Researcher: The target is a WYL domain containing protein, possibly just one domain of it: MTSQRDMTSEDVLCDYDFPIAKRITCKDGFSLSVQATHGAYCLPRTNIGPWIKVEVGYPSSIPEFIMEFAEDQESPTDTVYPYVPIKLVEKLIQFHGGQSTNEQ

The starting binder is a nanobody: QVKLEESGGGLVQAGGSLRLSCAASGSTFNIGRMGWFRQAPGKEREFVADILTTKGPPYYADSVKGRFTIYRDNYKNTVYLQMNSLKPEDTAVYYCNARLRRQRYQYWGQGTQVTVSS

Backbone model:
Amino acid sequence: MTSQRDMTSEDVLCDYDFPIAKRITCKDGFSLSVQATHGAYCLPRTNIGPWIKVEVGYPSSIPEFIMEFAEDQESPTDTVYPYVPIKLVEKLIQFHGGQSTNEQ
Amino acid sequence: QVKLEESGGGLVQAGGSLRLSCAASGSTFNIGRMGWFRQAPGKEREFVADILTTKGPPYYADSVKGRFTIYRDNYKNTVYLQMNSLKPEDTAVYYCNARLRRQRYQYWGQGTQVTVSS
């Protein structure tokens, strides 16, 4: 099944011209998109960090700690999470065993 | 399916004020956030401010906090940017932006020129 949130030519209607960060996969298999560019819901809204808030998107399952940030809490795996404090993202990643680097 | 039309740009002296307007038309039901970016010649487009269609505070770039205010009128599908205490550094083309709910689709207006003279 192709995710509706994949960046395809059909999904791009704007000047989204900065590199998209690869999905983060955690050691237990949980994965999520974390983006921080001037076009993403991050703070500061810049292409160069450090950032204090980031945009999370399309987690592979219902994400702990960040549901209050979902644009659509009824579709937790098919939505974005604007302006999530980066420390909560770090906590979420650690809750799932930390980022997997073995598949790089 | 979403059109954005900006207005309110112009020439103003430093210290002055302007109000930008952006009216959204078309299939506006799915807009999750509307806001403003700006681009000065030779520079990258930069974020200015945005506001949710739902609950939540507006967000501002640090360079405009305390001087600019974003607000919206949901009946008109219109977002406004009140710009006070303008500086020459605020000179740019200002673009309205709408981002779809749950998605990364974004719509852009054609831009309105703001020029702040010293």

Where does it sit?

Modeller: All structures and binding changes here come from prediction rather than experiment. Numbering is sequential along each chain, not an antibody scheme. The binder's CDR3 sets arginines against the target's acidic Glu55, Glu71, Asp72 and Asp78. CDR1 and CDR2 cover target Tyr41 and Tyr83, while the framework meets target His38 and Arg45.

Researcher: What does R101I/R102G in CDR3 do?

Modeller: Computed binding goes up, making this the running best. Ile101 still lies against target Glu71, though Arg101's hydrogen bond is gone. Gly102 gives up salt bridges to target Asp72 and Asp78 but keeps backbone hydrogen bonds to Tyr58 and Glu71, suggesting that the backbone matters more here than the charge.

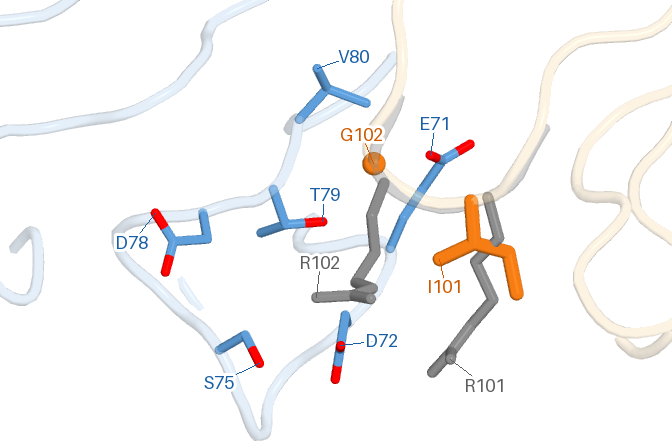
R101I/R102G near target Glu71, Asp72 and Asp78, with old side chains gray, new ones orange and target residues blue. Each close-up shows one of several predicted models, with close polar atoms joined by dashes; the description keeps to bonds found in a majority of the models.

Researcher: And R104G/Y105F, further along that loop?

Modeller: It is predicted to diminish binding sharply. Arg104 had a salt bridge to target Glu55, a hydrogen bond to Ser33 and contact with Tyr58, whereas binder Tyr105 only grazed the target. The variant cannot be placed reliably, plausibly because the arginine is missing.

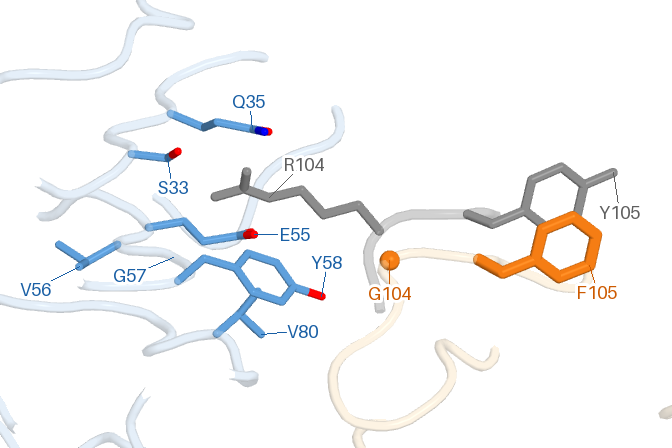
R104G/Y105F with target Ser33, Glu55 and Tyr58.

Researcher: What about R33Y/I101Y, in CDR1 and CDR3?

Modeller: Computed binding goes far down. Tyr33 keeps contact with target Tyr41 but loses Tyr83. Tyr101 adds a hydrogen bond to target Glu71's backbone, yet neighbouring Gly102 loses its bond to target Tyr58. The bulky rings may disturb the fit.

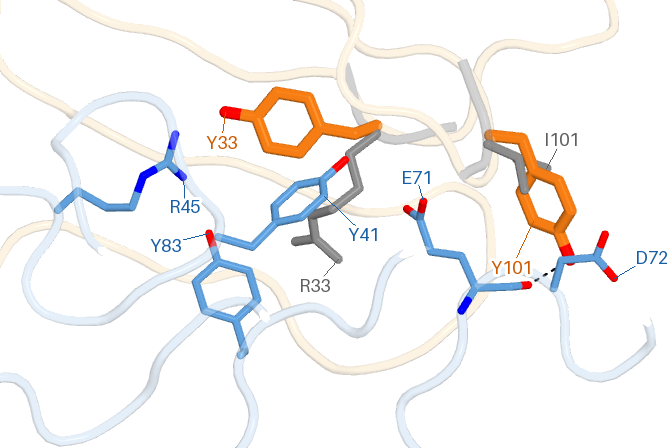
R33Y/I101Y with target Tyr41, Glu71 and Tyr83.

Researcher: How does R33N/Y59V fare?

Modeller: This pair is predicted to boost binding and is carried forward. Asn33 retains contact with target Tyr41, and Val59 in CDR2 with target Tyr83. Binder Leu52 now nestles against target Tyr41, Pro82 and Tyr83, so the smaller side chains may make room for hydrophobic packing.

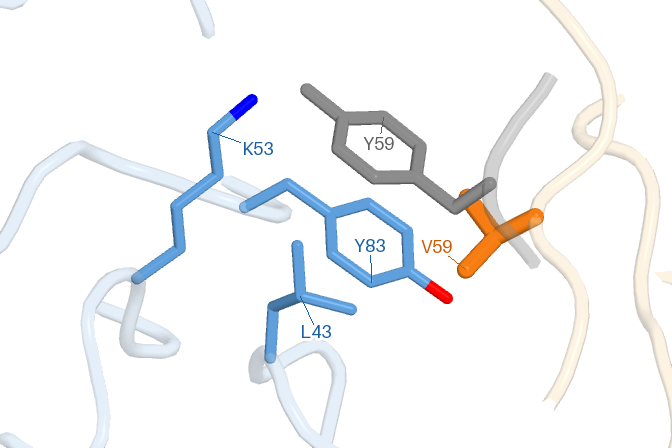
Y59V with target Leu43, Lys53 and Tyr83.

Researcher: And N33S/V59A/R99S?

Modeller: Computed binding goes down steeply, leaving no dependable pose. Besides trimming the residues touching target Tyr41 and Tyr83, it removes CDR3's Arg99, which paired with target Glu55, hydrogen-bonded to Gly39's backbone and leaned on Tyr41. Serine is probably too short to substitute, though any of the mutations could contribute.

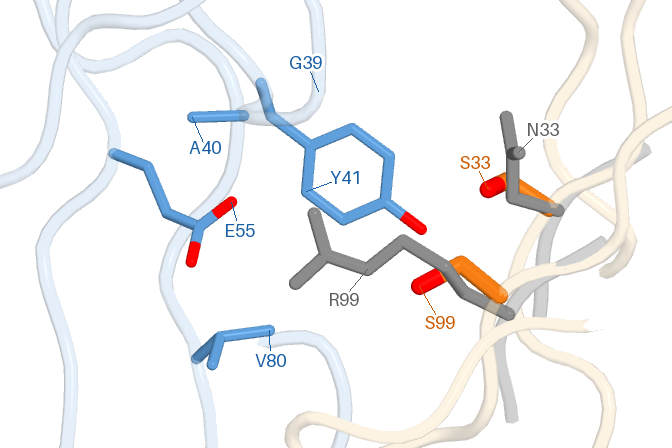
R99S and N33S, laid onto the earlier design's pose, with target Gly39, Tyr41 and Glu55.

Researcher: What happens with G32A/R99S/G102S?

Modeller: It is predicted to diminish binding greatly. Ala32 in CDR1 only skims the target, and Ser102 gains hydrogen bonds to target Asp78 and Thr79. But Ser99 lacks the arginine's links to target Glu55 and Gly39, and the binder shifts. Suspicion again falls on losing Arg99.

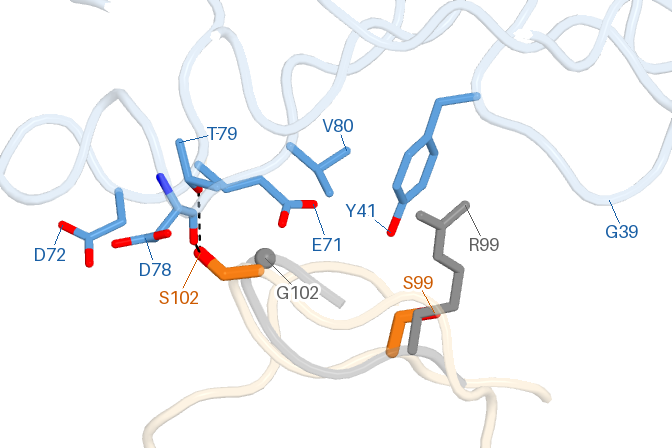
G102S and R99S with target Gly39, Tyr41, Asp78 and Thr79.

Researcher: What about N33A/Y107W?

Modeller: Computed binding is essentially unchanged, so the running best stays. Ala33 touches target Tyr41 as asparagine did, and CDR3 position 107 makes no lasting contact with either ring. Binder Lys55 loses contact with target Phe69 at no apparent cost.

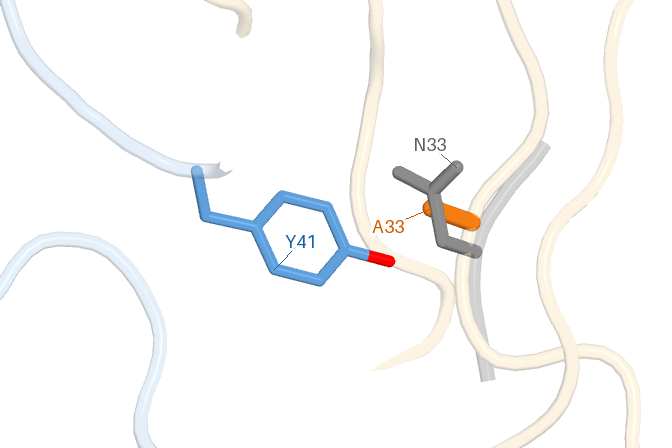
N33A with target Tyr41.

Researcher: And I31L/T53L/Q106H, one mutation in each CDR?

Modeller: Computed binding goes up, and all three join the running best. His106 keeps glutamine's hydrogen bond to target Gly39's backbone and rests against Gly39 instead of Phe18. Binder positions 31 and 53 make no persistent contact before or after, while Asn33 gains a hydrogen bond to target Tyr41. No single mutation can be credited.

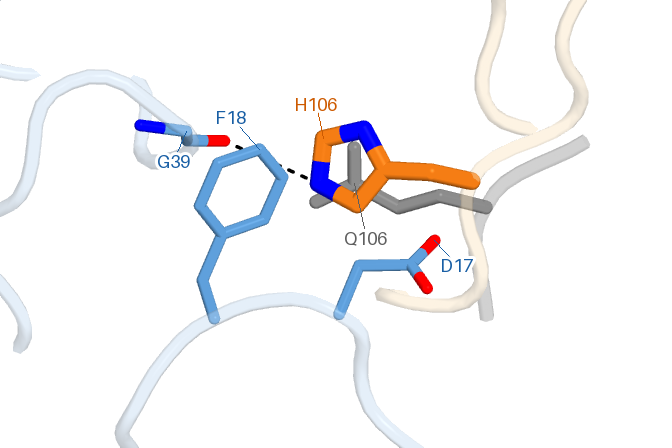
Q106H with target Asp17, Phe18 and Gly39.

Researcher: How about L52Y/V59M/R99I?

Modeller: These are predicted to diminish binding severely, and the binder's placement becomes uncertain. Isoleucine cannot reproduce Arg99's salt bridge to target Glu55, and tyrosine may be too large for Leu52's place against target Tyr41, Pro82 and Tyr83. Met59's share is unclear.

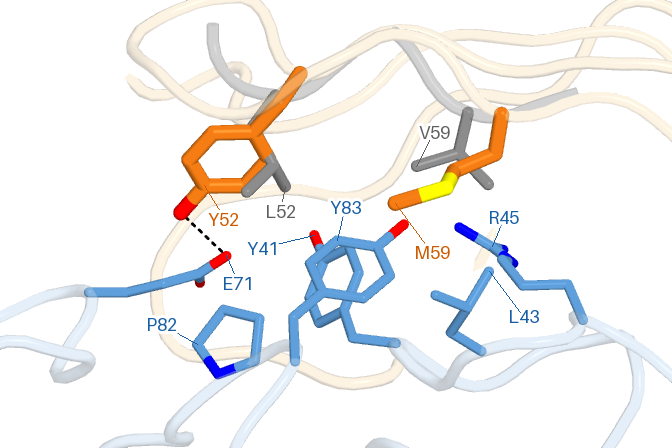
L52Y/V59M with target Tyr41, Pro82 and Tyr83.

Researcher: What does N33A/V59R/L100P do?

Modeller: Computed binding goes down. Ala33 loses the hydrogen bond to target Tyr41. Arg59 still touches target Tyr83 but brings positive charge near Lys53, which may repel it. Pro100, like the leucine, only brushes target Glu71, although it could constrain CDR3.

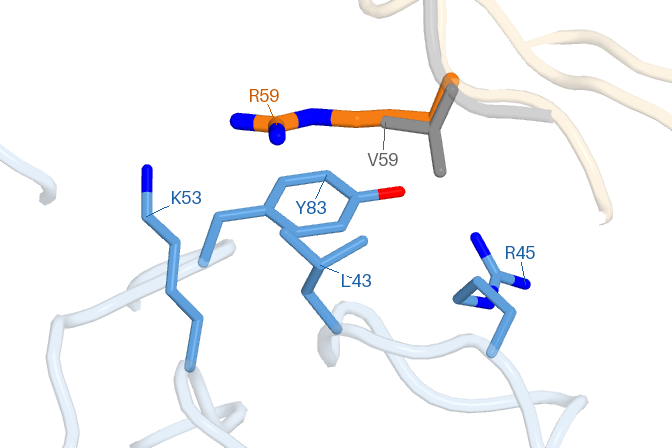
V59R with target Lys53 and Tyr83.

Researcher: And T54I/Q103R?

Modeller: Predicted binding holds level, and neither is kept. Position 54 in CDR2 stays out of steady contact. In CDR3, Gln103 hardly reached target Tyr58, whereas Arg103 forms a salt bridge with target Asp78 and touches Val12 and Leu13. The contacts don't explain why this brings no gain.

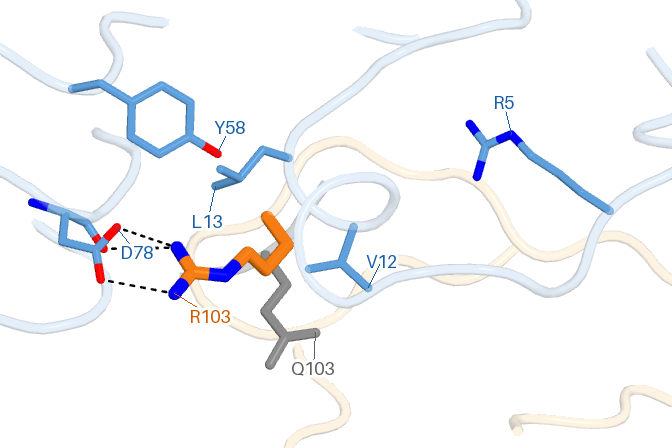
Q103R with target Val12, Leu13 and Asp78.

Researcher: What about T54I/V59Y?

Modeller: That combination is predicted to diminish binding. Restored Tyr59 reaches target Leu43 as well as Tyr83, but binder Asn33 loses its hydrogen bond to target Tyr41. Since Ile54 has no stable contact and appeared in the preceding neutral variant, the tyrosine is the likelier cause.

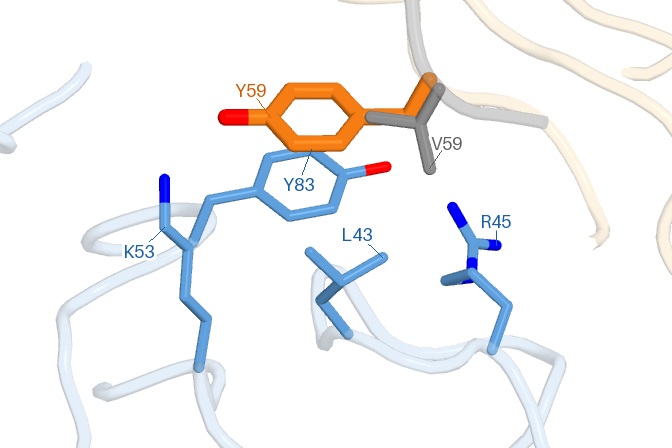
V59Y with target Leu43 and Tyr83.

Researcher: And P57E/Q103R?

Modeller: Computed binding stays about the same, and the running best stands. CDR2 position 57 does not engage the target with either side chain. Arg103 again pairs with target Asp78, so that salt bridge appears to add little.

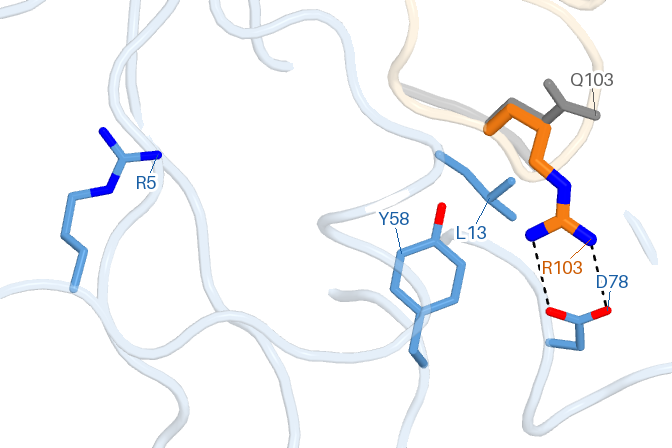
Q103R with target Leu13, Tyr58 and Asp78.

Researcher: How does Q103F/H106F fare?

Modeller: Computed binding goes down a long way. Phe103 makes only glancing contacts. Phe106 lies against target Tyr16 and Gly39, but its ring cannot make histidine's hydrogen bond to Gly39's backbone. Binder Asn33's bond to target Tyr41 also disappears. These polar losses may outweigh the new packing.

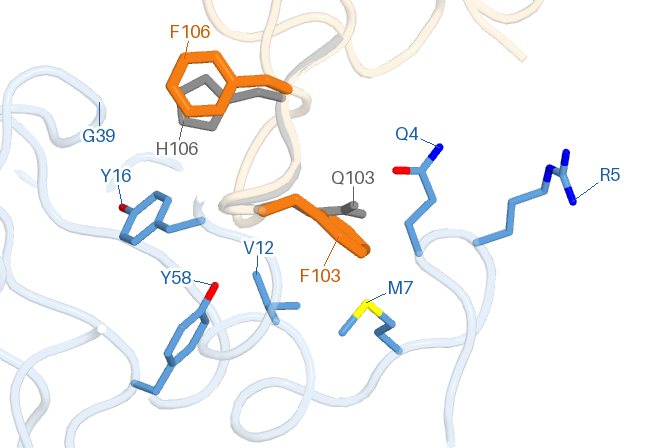
Q103F/H106F with target Met7, Tyr16, Gly39 and Tyr58.

Researcher: What about N33L/Q103R?

Modeller: It is predicted to diminish binding markedly. Arg103 forms salt bridges with target Glu10 and Asp78. Leu33 touches target Tyr41 without hydrogen bonding, and binder Leu52 loses target Pro82. Earlier variants tolerated Q103R, which points to Leu33. Because alanine there was once tolerated too, bulk may matter more than the missing bond.

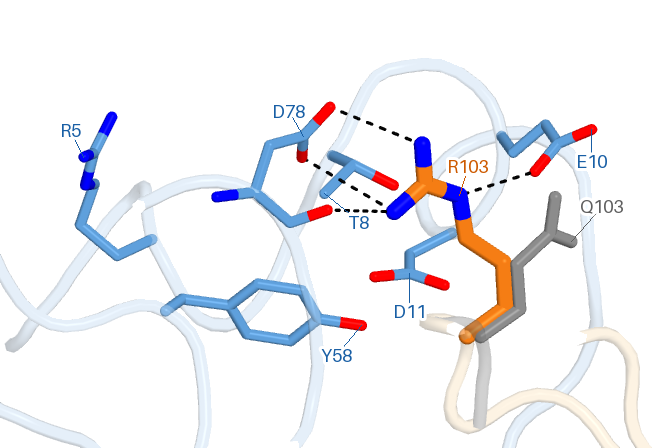
Q103R with target Glu10 and Asp78.

Researcher: And G32Q/Q103E/R104E?

Modeller: Computed binding goes down heavily. Gln32 gains a hydrogen bond to target Glu71, and Glu103 a salt bridge to target Arg5. However, Glu104 puts negative charge beside target Glu55, Arg104's former partner, and binder Asn33, Asp50 and Leu52 all lose contacts. The charge reversal is a plausible cause.

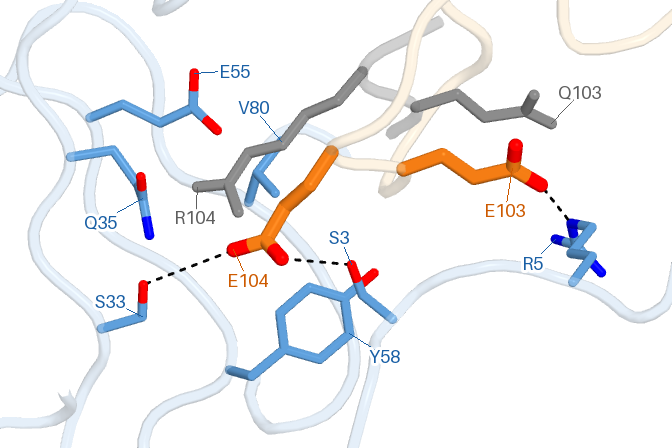
Q103E/R104E with target Arg5, Ser33 and Glu55.

Researcher: What does R99F/G102R do?

Modeller: The pair is predicted to diminish binding strongly. Arg102 regains salt bridges to target Asp72 and Asp78 but loses the backbone bonds to Tyr58 and Glu71. Phe99 trades arginine's contacts for target Val80. The binder moves, and Arg104 also parts from target Glu55, suggesting that the other acids are no substitute for it.

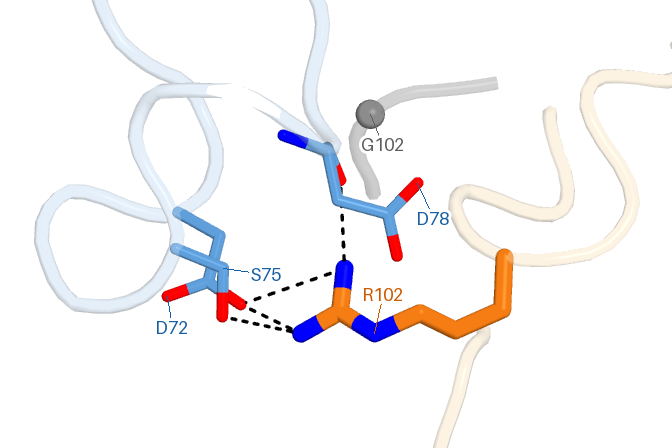
G102R, with the old binder laid onto the new pose, beside target Asp72, Ser75 and Asp78.

Researcher: Which design is best overall?

Modeller: The one carrying I31L/R33N/T53L/Y59V/R101I/R102G/Q106H, with a confidently predicted interface and computed binding far above the start: QVKLEESGGGLVQAGGSLRLSCAASGSTFNLGNMGWFRQAPGKEREFVADILLTKGPPVYADSVKGRFTIYRDNYKNTVYLQMNSLKPEDTAVYYCNARLIGQRYHYWGQGTQVTVSS

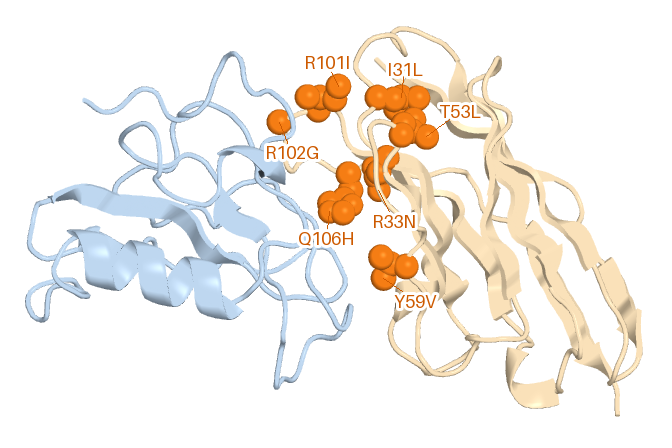
The whole final complex, target pale blue and binder pale orange, with side chains that differ from the start as orange spheres.

Researcher: So what does this target want from a binder?

Modeller: The predictions favor arginines at binder positions 99 and 104, both paired with target Glu55. Every variant replacing either did far worse, though always alongside other mutations. Elsewhere in CDR3, they favor Ile101 against target Glu71, Gly102 with its backbone bonded to target Tyr58 and Glu71, and a hydrogen-bonding side chain such as histidine at 106 for target Gly39.

Over target Tyr41, Pro82 and Tyr83, they favor Leu52 accompanied by compact residues, asparagine at 33 and valine at 59. Binder Asp50 and Phe47 meet target Arg45, and Phe37 meets target His38, though these were never varied.

They disfavor bulky residues at binder positions 33 and 59, positive charge near target Lys53 and negative charge near target Glu55. Extra salt bridges to target Asp78 bring no predicted gain.